# Side-chain preferences of a minibinder against a CheX-like protein from Zhongshania

The binder covers a largely helical surface of its target, a chemotaxis phosphatase CheX-like domain-containing protein from Zhongshania. Methionine, leucine and valine side chains give this surface a nonpolar character, while charged residues, asparagines and accessible backbone offer polar partners.

Target sequence: MSNKIIVPSQSSVSEMLSMLYGVEVDVDEVSSVNFSGVFIATFINDDGGTVAFCAADPSFVAYSGAALSMMPAGGAEDMIESGEFSKTSIDNFYEVINVCSRLLMSDSSMHLKLDKVLSPAEGEVVVNDFTASTTVGFSLKIPRYGVGKMAFCIS

Starting sequence of the 86-residue minibinder: MEYEPEEFVISFFKFVAKNLDLFTRLAFKFIANRMKELLENYISRLSPEQREEVKRILVEIREDKRKKFSEFSSELRKLEKMVEEN

In silico complex, binder last:
Amino acid sequence: MSNKIIVPSQSSVSEMLSMLYGVEVDVDEVSSVNFSGVFIATFINDDGGTVAFCAADPSFVAYSGAALSMMPAGGAEDMIESGEFSKTSIDNFYEVINVCSRLLMSDSSMHLKLDKVLSPAEGEVVVNDFTASTTVGFSLKIPRYGVGKMAFCIS
Amino acid sequence: MEYEPEEFVISFFKFVAKNLDLFTRLAFKFIANRMKELLENYISRLSPEQREEVKRILVEIREDKRKKFSEFSSELRKLEKMVEEN
């Protein structure tokens, strides 16, 4: 059994989200990741230890969640402006990242699962305490909504 | 990722079948709505062979032995009929 976690590529993220939304999602890999003010989705191993996380800016959380349920873009934009995210928006973001969890795994990789979504304040401890061996970040254009950024940090 | 629309429809249905184990009921609710939208928009452009493939996939999803999405069975049967009647 392998301890390896698969590092998502730009093409794998683009393909997964394009299929999930039923439209092409343009994804570009970015050279640096800003961990200030981000939501954190944690991935745990079978022992309950955090082995990876997804960091997502407020725009990605709002737009990715809105695209899943086809909510009006104006509602997403309101949440980004106010910084107040509804339970529905957070639940939708969780589902998007849950689908993306497959990108971290193969038949022979470490088993992991999405644990929870943390607000920027809650996630600060996770970011500060986590030692990543690899970080890959992405900028994503979600058609009919907008641009968001997210990254995977992998132990 | 550049598809003709009818090829994208087939790829989407295959994606759903392949990843059924991953979806929660909440996610599948949205996916089922997407399946309906794609068929309503593009069913007339599917070849007979493509329509048979979509029907086969819909049956596979509805008959999934995990019974995870039994609450969607009626909705899936309606999509199957849509494919059969067009």

At the outset, the binder's first helix runs across target Met19 toward Arg102, a short loop meets target Val99 and Glu95, and the second helix continues toward target Leu68 and Met70. All structures and outcomes described here are computed predictions that no measurement has verified. Mutations always refer to the binder, and each design is compared with its parent, the best design up to that point.

## 1. p.Phe12Tyr/p.Thr24His

Binder Phe12, in the first helix, rests on target Met19, while loop residue Thr24 hydrogen-bonds to target Glu95. For the binder carrying p.Phe12Tyr/p.Thr24His, predicted association is strongly disfavored relative to the parent. Both new residues keep these partners, but binder Tyr3 and Ser11 leave target Met19 and the second helix rearranges its contacts. The larger side chains may disturb the binder's seating, although neither can be singled out.

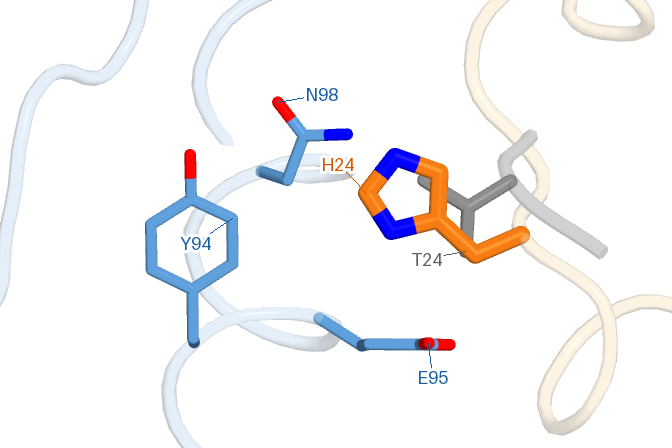
The p.Thr24His site, with the old side chain gray, the new one orange, and target Tyr94, Glu95 and Asn98 blue. The close-ups each come from a single predicted structure, whose polar contacts are dashed; the discussion ignores those that don't recur across predictions.

## 2. p.Arg34Ile

In the second helix, binder Arg34 hydrogen-bonds to the backbone of target Tyr21 and lies against that residue and Met70. Following p.Arg34Ile, modelled binding is sharply reduced. No reliable pose emerges, which suggests that this parent depends on arginine's reach or hydrogen bonding.

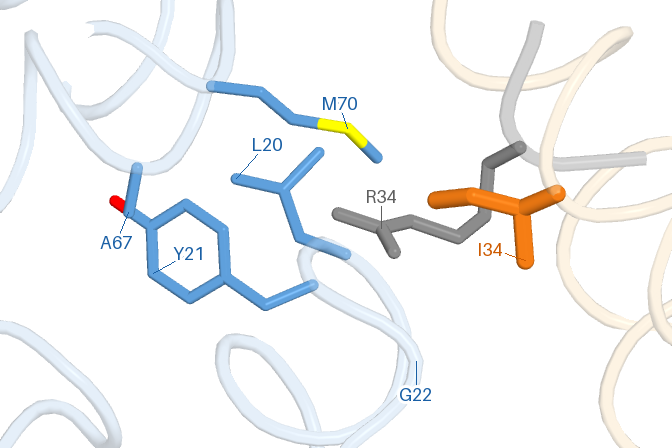
Binder p.Arg34Ile beside target Tyr21, Ala67 and Met70.

## 3. p.Arg34Ala

The same arginine, spanning target Tyr21 and Met70, is trimmed to a methyl group. For p.Arg34Ala, the computed binding verdict is very unfavorable. Again the binder cannot be placed with confidence. Since both a small and a bulky replacement fail here, the loss of arginine's interactions is a likelier cause than crowding.

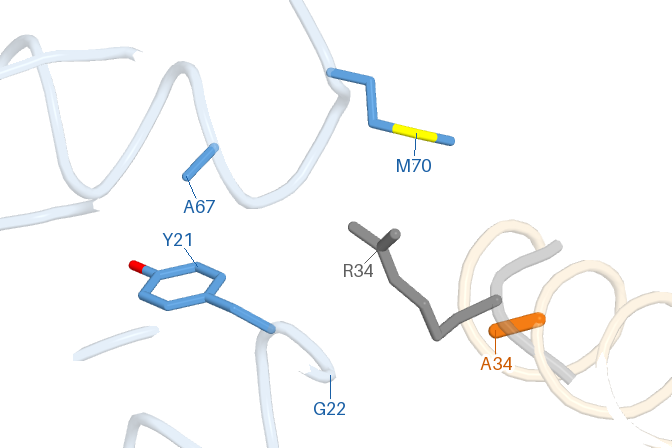
Binder p.Arg34Ala with target Tyr21, Gly22, Ala67 and Met70.

## 4. p.Tyr3Glu/p.Leu22Ala

Binder Tyr3, in the N-terminal loop, touches target Met19. Leu22 ends the binder's first helix, contacting target Val99 and Arg102 and bonding through its backbone to Asn98. With p.Tyr3Glu/p.Leu22Ala, association is predicted to be heavily disfavored. The bound arrangement becomes uncertain, plausibly because both mutations remove nonpolar surface.

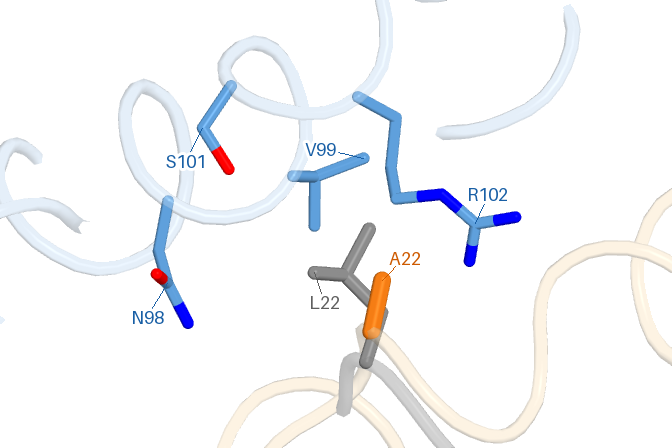
Binder p.Leu22Ala near target Asn98, Val99 and Arg102.

## 5. p.Tyr3Glu/p.Phe30Leu

The same replacement beside target Met19 is paired with one at Phe30, which sits in the binder's second helix against target Leu68 and Ser69. After p.Tyr3Glu/p.Phe30Leu, expected binding falls steeply. There is no dependable pose to inspect. The glutamate shared with design 4 could account for both results, but losing the phenyl ring may also matter.

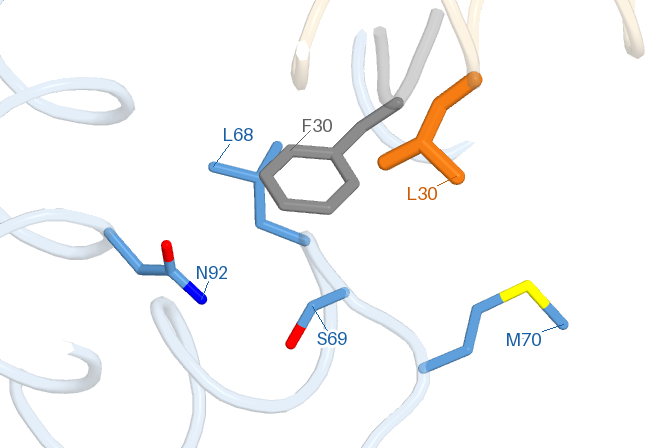
Binder p.Phe30Leu facing target Leu68, Ser69, Met70 and Asn92.

## 6. p.Leu22Ile/p.Phe30Tyr

Binder Leu22, against target Val99 and Arg102, changes its branching, and binder Phe30, against target Leu68 and Ser69, acquires a hydroxyl. The predicted verdict on p.Leu22Ile/p.Phe30Tyr is favorable, and this design becomes the parent.

Tyr30 retains the ring's contacts and adds packing and a hydrogen bond with target Asn92. Ile22 keeps its backbone bond while shifting its packing from target Val99 to Asn98. The new polar contact is an attractive explanation, but either mutation could contribute.

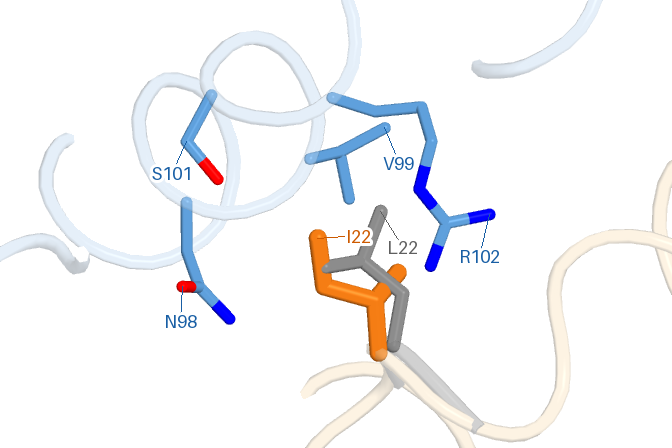
Binder p.Leu22Ile alongside target Asn98, Val99 and Arg102.

## 7. p.Phe15Tyr/p.Leu26Phe

Binder Phe15, in the first helix, nestles among target Met16, Met19 and Leu20, and binder Leu26, in the second, leans on target Glu95. For the binder carrying p.Phe15Tyr/p.Leu26Phe, modelled association is strongly disfavored. Phe26 reaches target Asn92, which binder Tyr30 no longer contacts. Tyr15 keeps its nonpolar neighbors, so its hydroxyl may be losing water without gaining a partner.

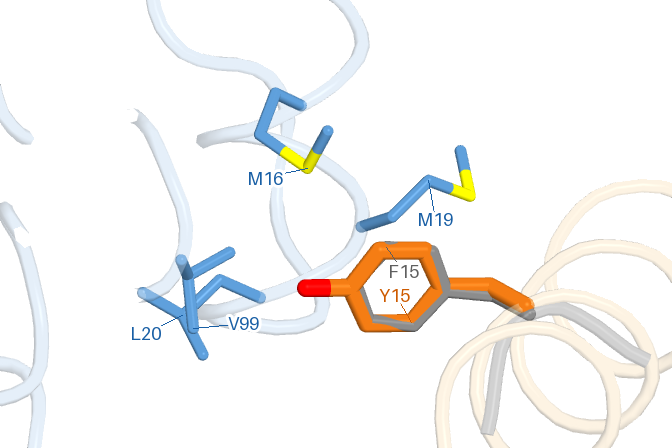
Binder p.Phe15Tyr among target Met16, Met19, Leu20 and Val99.

## 8. p.Lys18Gln/p.Leu26Arg

Lys18, in the binder's first helix, only grazes target Arg102, whereas binder Leu26 lies against target Glu95. Following p.Lys18Gln/p.Leu26Arg, predicted binding is essentially unaltered, and the parent is retained. Gln18 remains peripheral. Arg26 hydrogen-bonds to target Asn92 as binder Tyr30 loses its own bond there, so one interaction may offset the other.

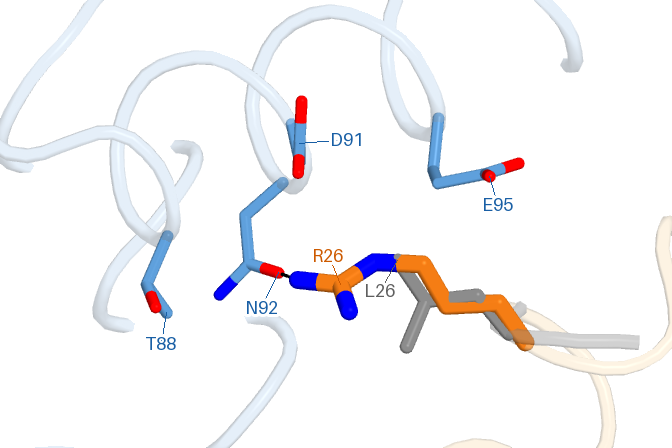
Binder p.Leu26Arg with target Thr88, Asp91, Asn92 and Glu95.

## 9. p.Ala27Asn

Binder Ala27 presents a methyl group from the second helix to target Glu95. For p.Ala27Asn, the computed verdict is highly unfavorable. Asn27 hydrogen-bonds to target Glu95 and Asn98, while binder Ile22 loses its packing against the latter. These contacts alone do not explain so large a loss; perhaps fitting an amide into close quarters costs more than its bonds return.

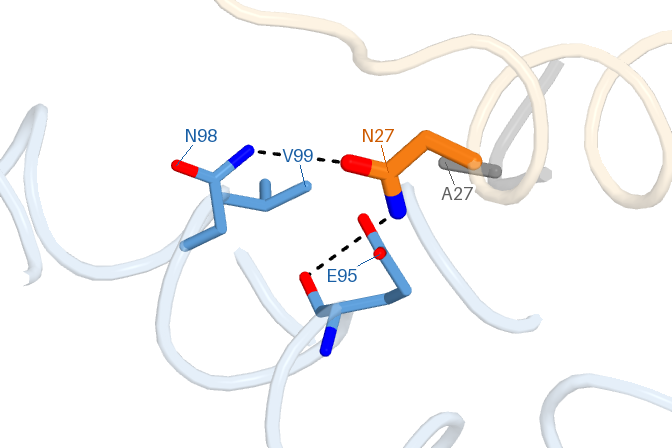
Binder p.Ala27Asn opposite target Glu95, Asn98 and Val99.

## 10. p.Phe23Lys/p.Glu37Gln

Phe23, in the binder's connecting loop, covers target Val99, and Glu37, in its second helix, brushes target Met70. With p.Phe23Lys/p.Glu37Gln, association is expected to be far weaker than the parent's. The binder shifts: Lys23 meets target Tyr94 and Glu95, Gln37 has no stable partner, and binder Asn19 and Asp21 lose their polar links to target Arg102. Replacing a hydrophobic anchor with a charge is the likeliest cause.

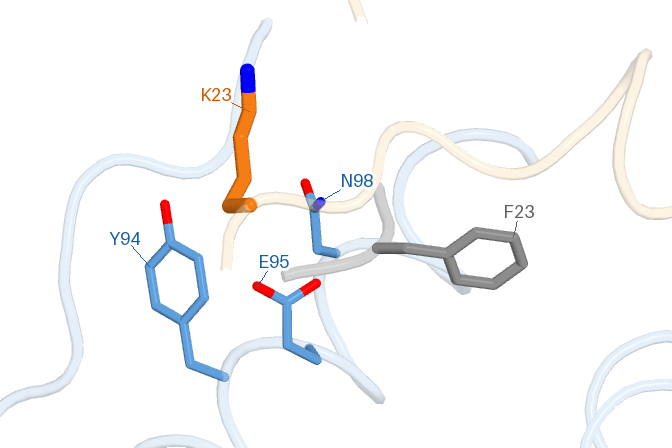
Binder p.Phe23Lys near target Tyr94, Glu95 and Asn98, with the parent superposed on the variant's pose.

## 11. p.Ile10Val/p.Phe12His

Within the binder's first helix, Ile10 makes no lasting contact with the target, and Phe12 rests on target Met19. After p.Ile10Val/p.Phe12His, modelled binding is enhanced, and both mutations are carried forward.

His12 hydrogen-bonds to the backbone of target Met19 and touches Gly22. Binder Phe8 gains target Ser18 and Val23, and binder Ile31 gains target Leu20. Histidine's compact polar ring probably suits this accessible backbone, although an indirect effect of Val10, still outside the interface, cannot be excluded.

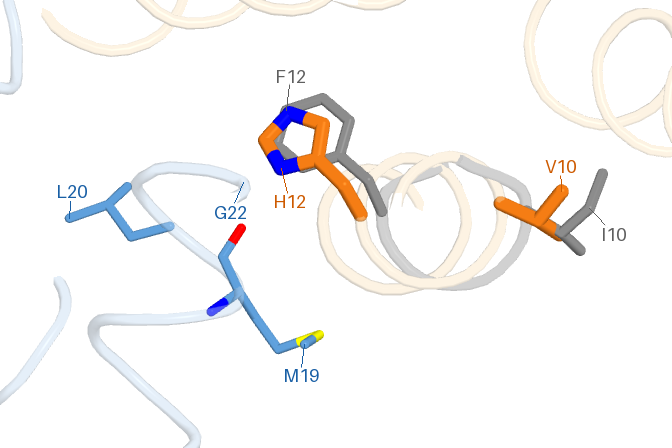
Binder p.Ile10Val/p.Phe12His with target Met19, Leu20 and Gly22.

## 12. p.Phe8Met/p.His12Arg/p.Ala27Asn

In the parent, first-helix Phe8 spans target Ser18, Met19, Gly22 and Val23, His12 bonds to the target backbone, and Ala27 meets target Glu95. The predicted verdict on p.Phe8Met/p.His12Arg/p.Ala27Asn is very unfavorable. No trustworthy complex results. Asn27 is already damaging alone in design 9 and may suffice here, so little can be concluded about its companions.

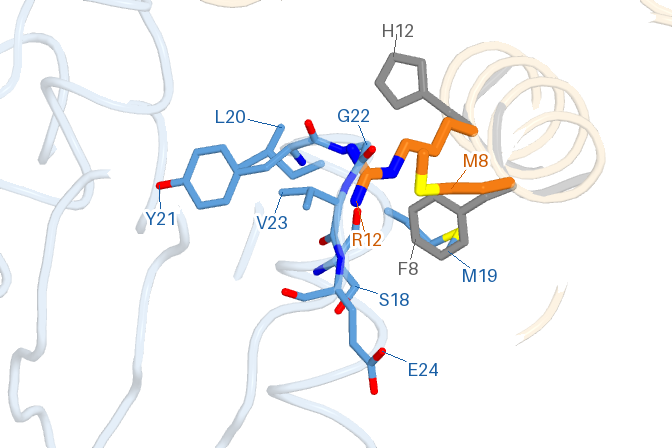
Binder p.Phe8Met/p.His12Arg, superposed on the parent's pose, beside target Ser18 through Glu24.

## 13. p.Phe15Tyr/p.Tyr30His

Binder Phe15 contacts target Met16, Met19 and Leu20, while binder Tyr30 contacts target Leu68, Ser69 and Asn92. For the binder carrying p.Phe15Tyr/p.Tyr30His, computed association is greatly disfavored. His30 preserves the hydrogen bond to target Asn92 but not the packing against it, and Tyr15 keeps the same neighbors. This second large loss involving Tyr15 casts suspicion on its hydroxyl, though neither design isolates it.

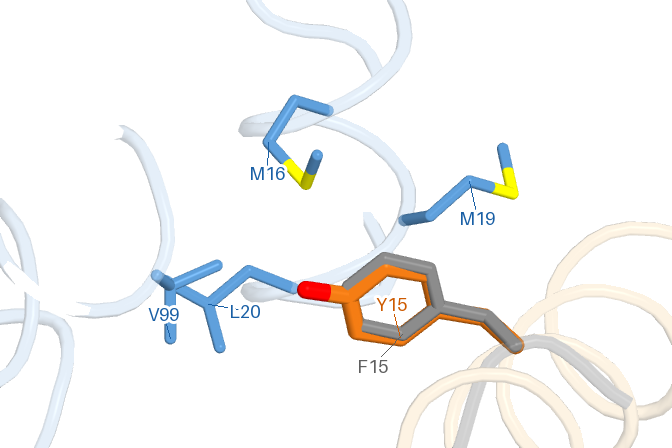
Binder p.Phe15Tyr against target Met16, Met19, Leu20 and Val99.

## 14. p.Phe8Leu

The ring of binder Phe8, lying across target Ser18, Met19, Gly22 and Val23, gives way to a smaller aliphatic group. Following p.Phe8Leu, predicted binding is enhanced, making this the new parent. Leu8 relinquishes target Ser18, while binder His12 gains a hydrogen bond to the backbone of target Leu20. Reduced bulk may let the helix settle more snugly.

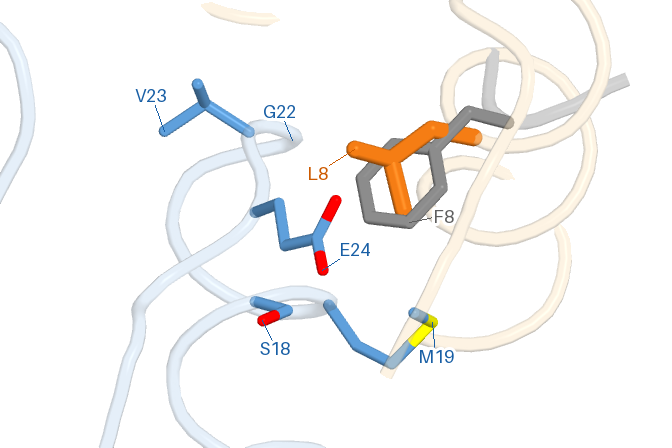
Binder p.Phe8Leu over target Ser18, Met19, Gly22 and Val23.

## 15. p.Leu26Phe

Binder Leu26, which leans on target Glu95, is now mutated alone. For p.Leu26Phe, the modelled verdict is unfavorable. Phe26 adds contacts with target Asp91 and Asn92, so a shortage of packing does not explain the result. A large nonpolar ring may be a poor substitute for water around these polar groups.

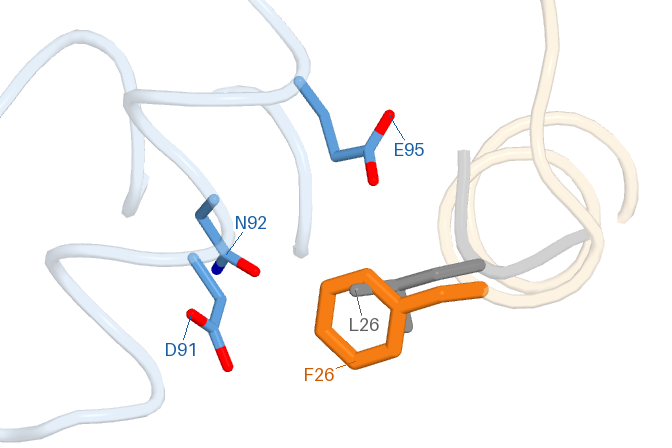
Binder p.Leu26Phe beside target Asp91, Asn92 and Glu95.

## 16. p.Glu37Arg

In the current parent, Glu37 touches target Met70 and forms a salt bridge with target Arg144. With p.Glu37Arg, predicted association is on par with the parent, which stays in place. The salt bridge disappears, but Arg37 still meets target Met70, now joined by binder Asn33. Either the charge pair contributes little or the added packing compensates.

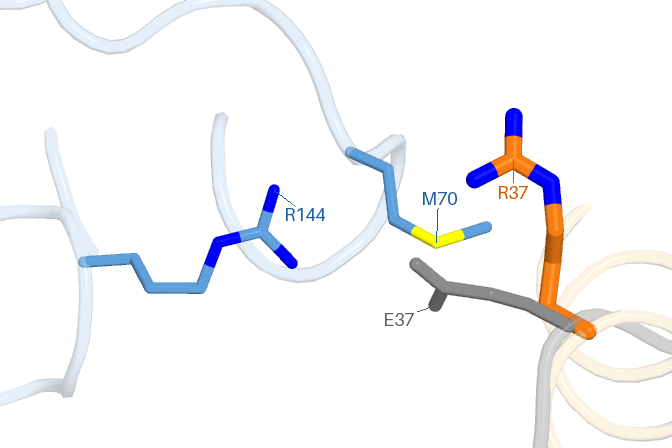
Binder p.Glu37Arg with target Met70 and Arg144.

## 17. p.Glu2Lys/p.Arg34Ile/p.Glu37Tyr

Glu2, in the binder's N-terminal loop, skims target Glu24. Binder Arg34 bonds to the backbone of target Tyr21 and Ala67 but lies near the like-charged target Arg144, the salt-bridge partner of binder Glu37. After p.Glu2Lys/p.Arg34Ile/p.Glu37Tyr, computed binding is enhanced, and all three mutations are kept.

Ile34 settles against target Leu68 and Met70, Tyr37 also meets that methionine, and Lys2 stays marginal. Binder Tyr3 gains a backbone hydrogen bond to target Glu24, and binder Leu38 reaches target Gly22. Nonpolar packing and relief of repulsion may outweigh the lost bonds. The contrast with design 2 suggests that Ile34 needs its companions, the intervening mutations, or both.

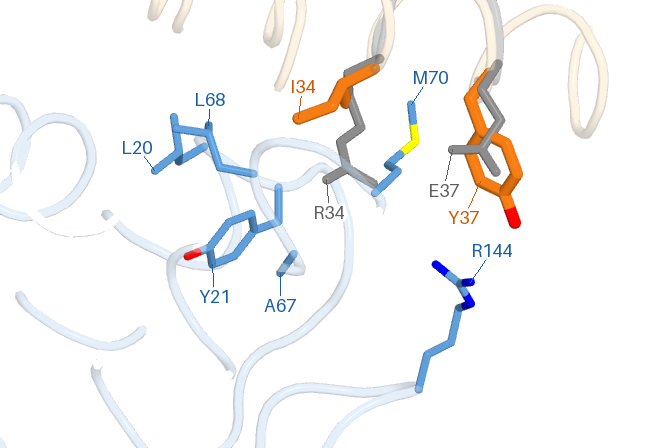
Binder p.Arg34Ile/p.Glu37Tyr facing target Tyr21, Leu68, Met70 and Arg144.

## 18. p.Leu8Met/p.Ala27Thr

Binder Leu8 now lies along target Gly22, Val23 and Glu24, and binder Ala27 still meets target Glu95. The predicted verdict on p.Leu8Met/p.Ala27Thr is neutral, and neither mutation is adopted. Met8 adds target Ser18 and Met19, and Thr27 hydrogen-bonds to target Glu95. Binder Tyr3, Phe15 and Ile34 each lose some packing, which may cancel the gains.

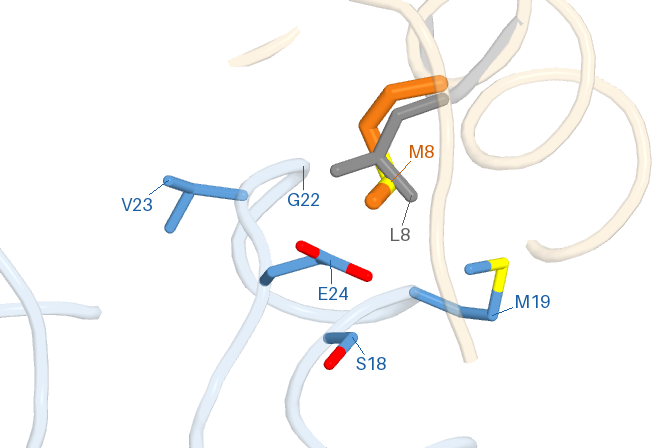
Binder p.Leu8Met along target Ser18, Met19, Gly22, Val23 and Glu24.

## What the target asks of a binder

The best design overall is design 17, which carries p.Glu2Lys/p.Phe8Leu/p.Ile10Val/p.Phe12His/p.Leu22Ile/p.Phe30Tyr/p.Arg34Ile/p.Glu37Tyr. Its interface is modelled with confidence, and its predicted binding is far better than that of the starting design.

Final sequence: MKYEPEELVVSHFKFVAKNLDIFTRLAFKYIANIMKYLLENYISRLSPEQREEVKRILVEIREDKRKKFSEFSSELRKLEKMVEEN

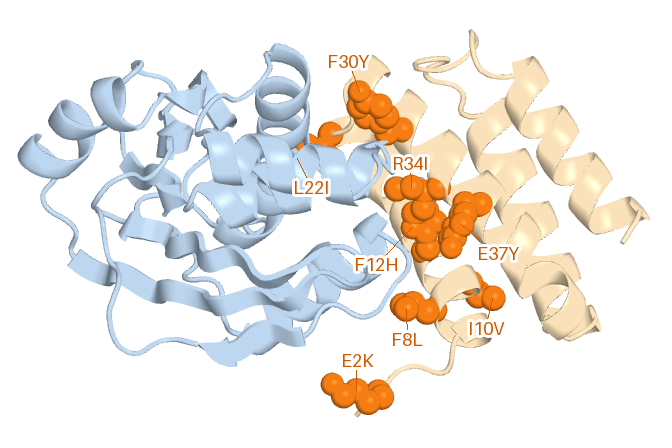
The whole final complex, with the target pale blue, the binder pale orange, and side chains that differ from the start as orange spheres.

Around target Met19 and the adjoining loop, the predictions favor nonpolar packing combined with bonds to the backbone. The binder supplies a medium-sized hydrophobic residue at position 8, histidine at 12 and phenylalanine at 15. Toward target Val99 and Arg102, the favored binder keeps hydrophobic Ile22 and Phe23, with Asn19 and Asp21 as polar partners for the arginine.

Opposite target Glu95, the predictions favor a hydrogen-bonding threonine at binder position 24 and a small residue at 27, while 26 appears to accept leucine or arginine. Binder Tyr30 both covers target Leu68 and bonds to Asn92. Near target Met70, binder Ile34 and Tyr37 are favored in the final setting, although the starting design depends on Arg34.

The clearest residues to avoid in the binder are asparagine at 27 and phenylalanine at 26. Combined mutations also argue against tyrosine at 15, lysine at 23, glutamate at 3, and the pairing of Tyr12 with His24. Extra contacts alone do not ensure better predicted binding, which instead appears to favor side chains that match the local polarity and leave their neighbors well seated.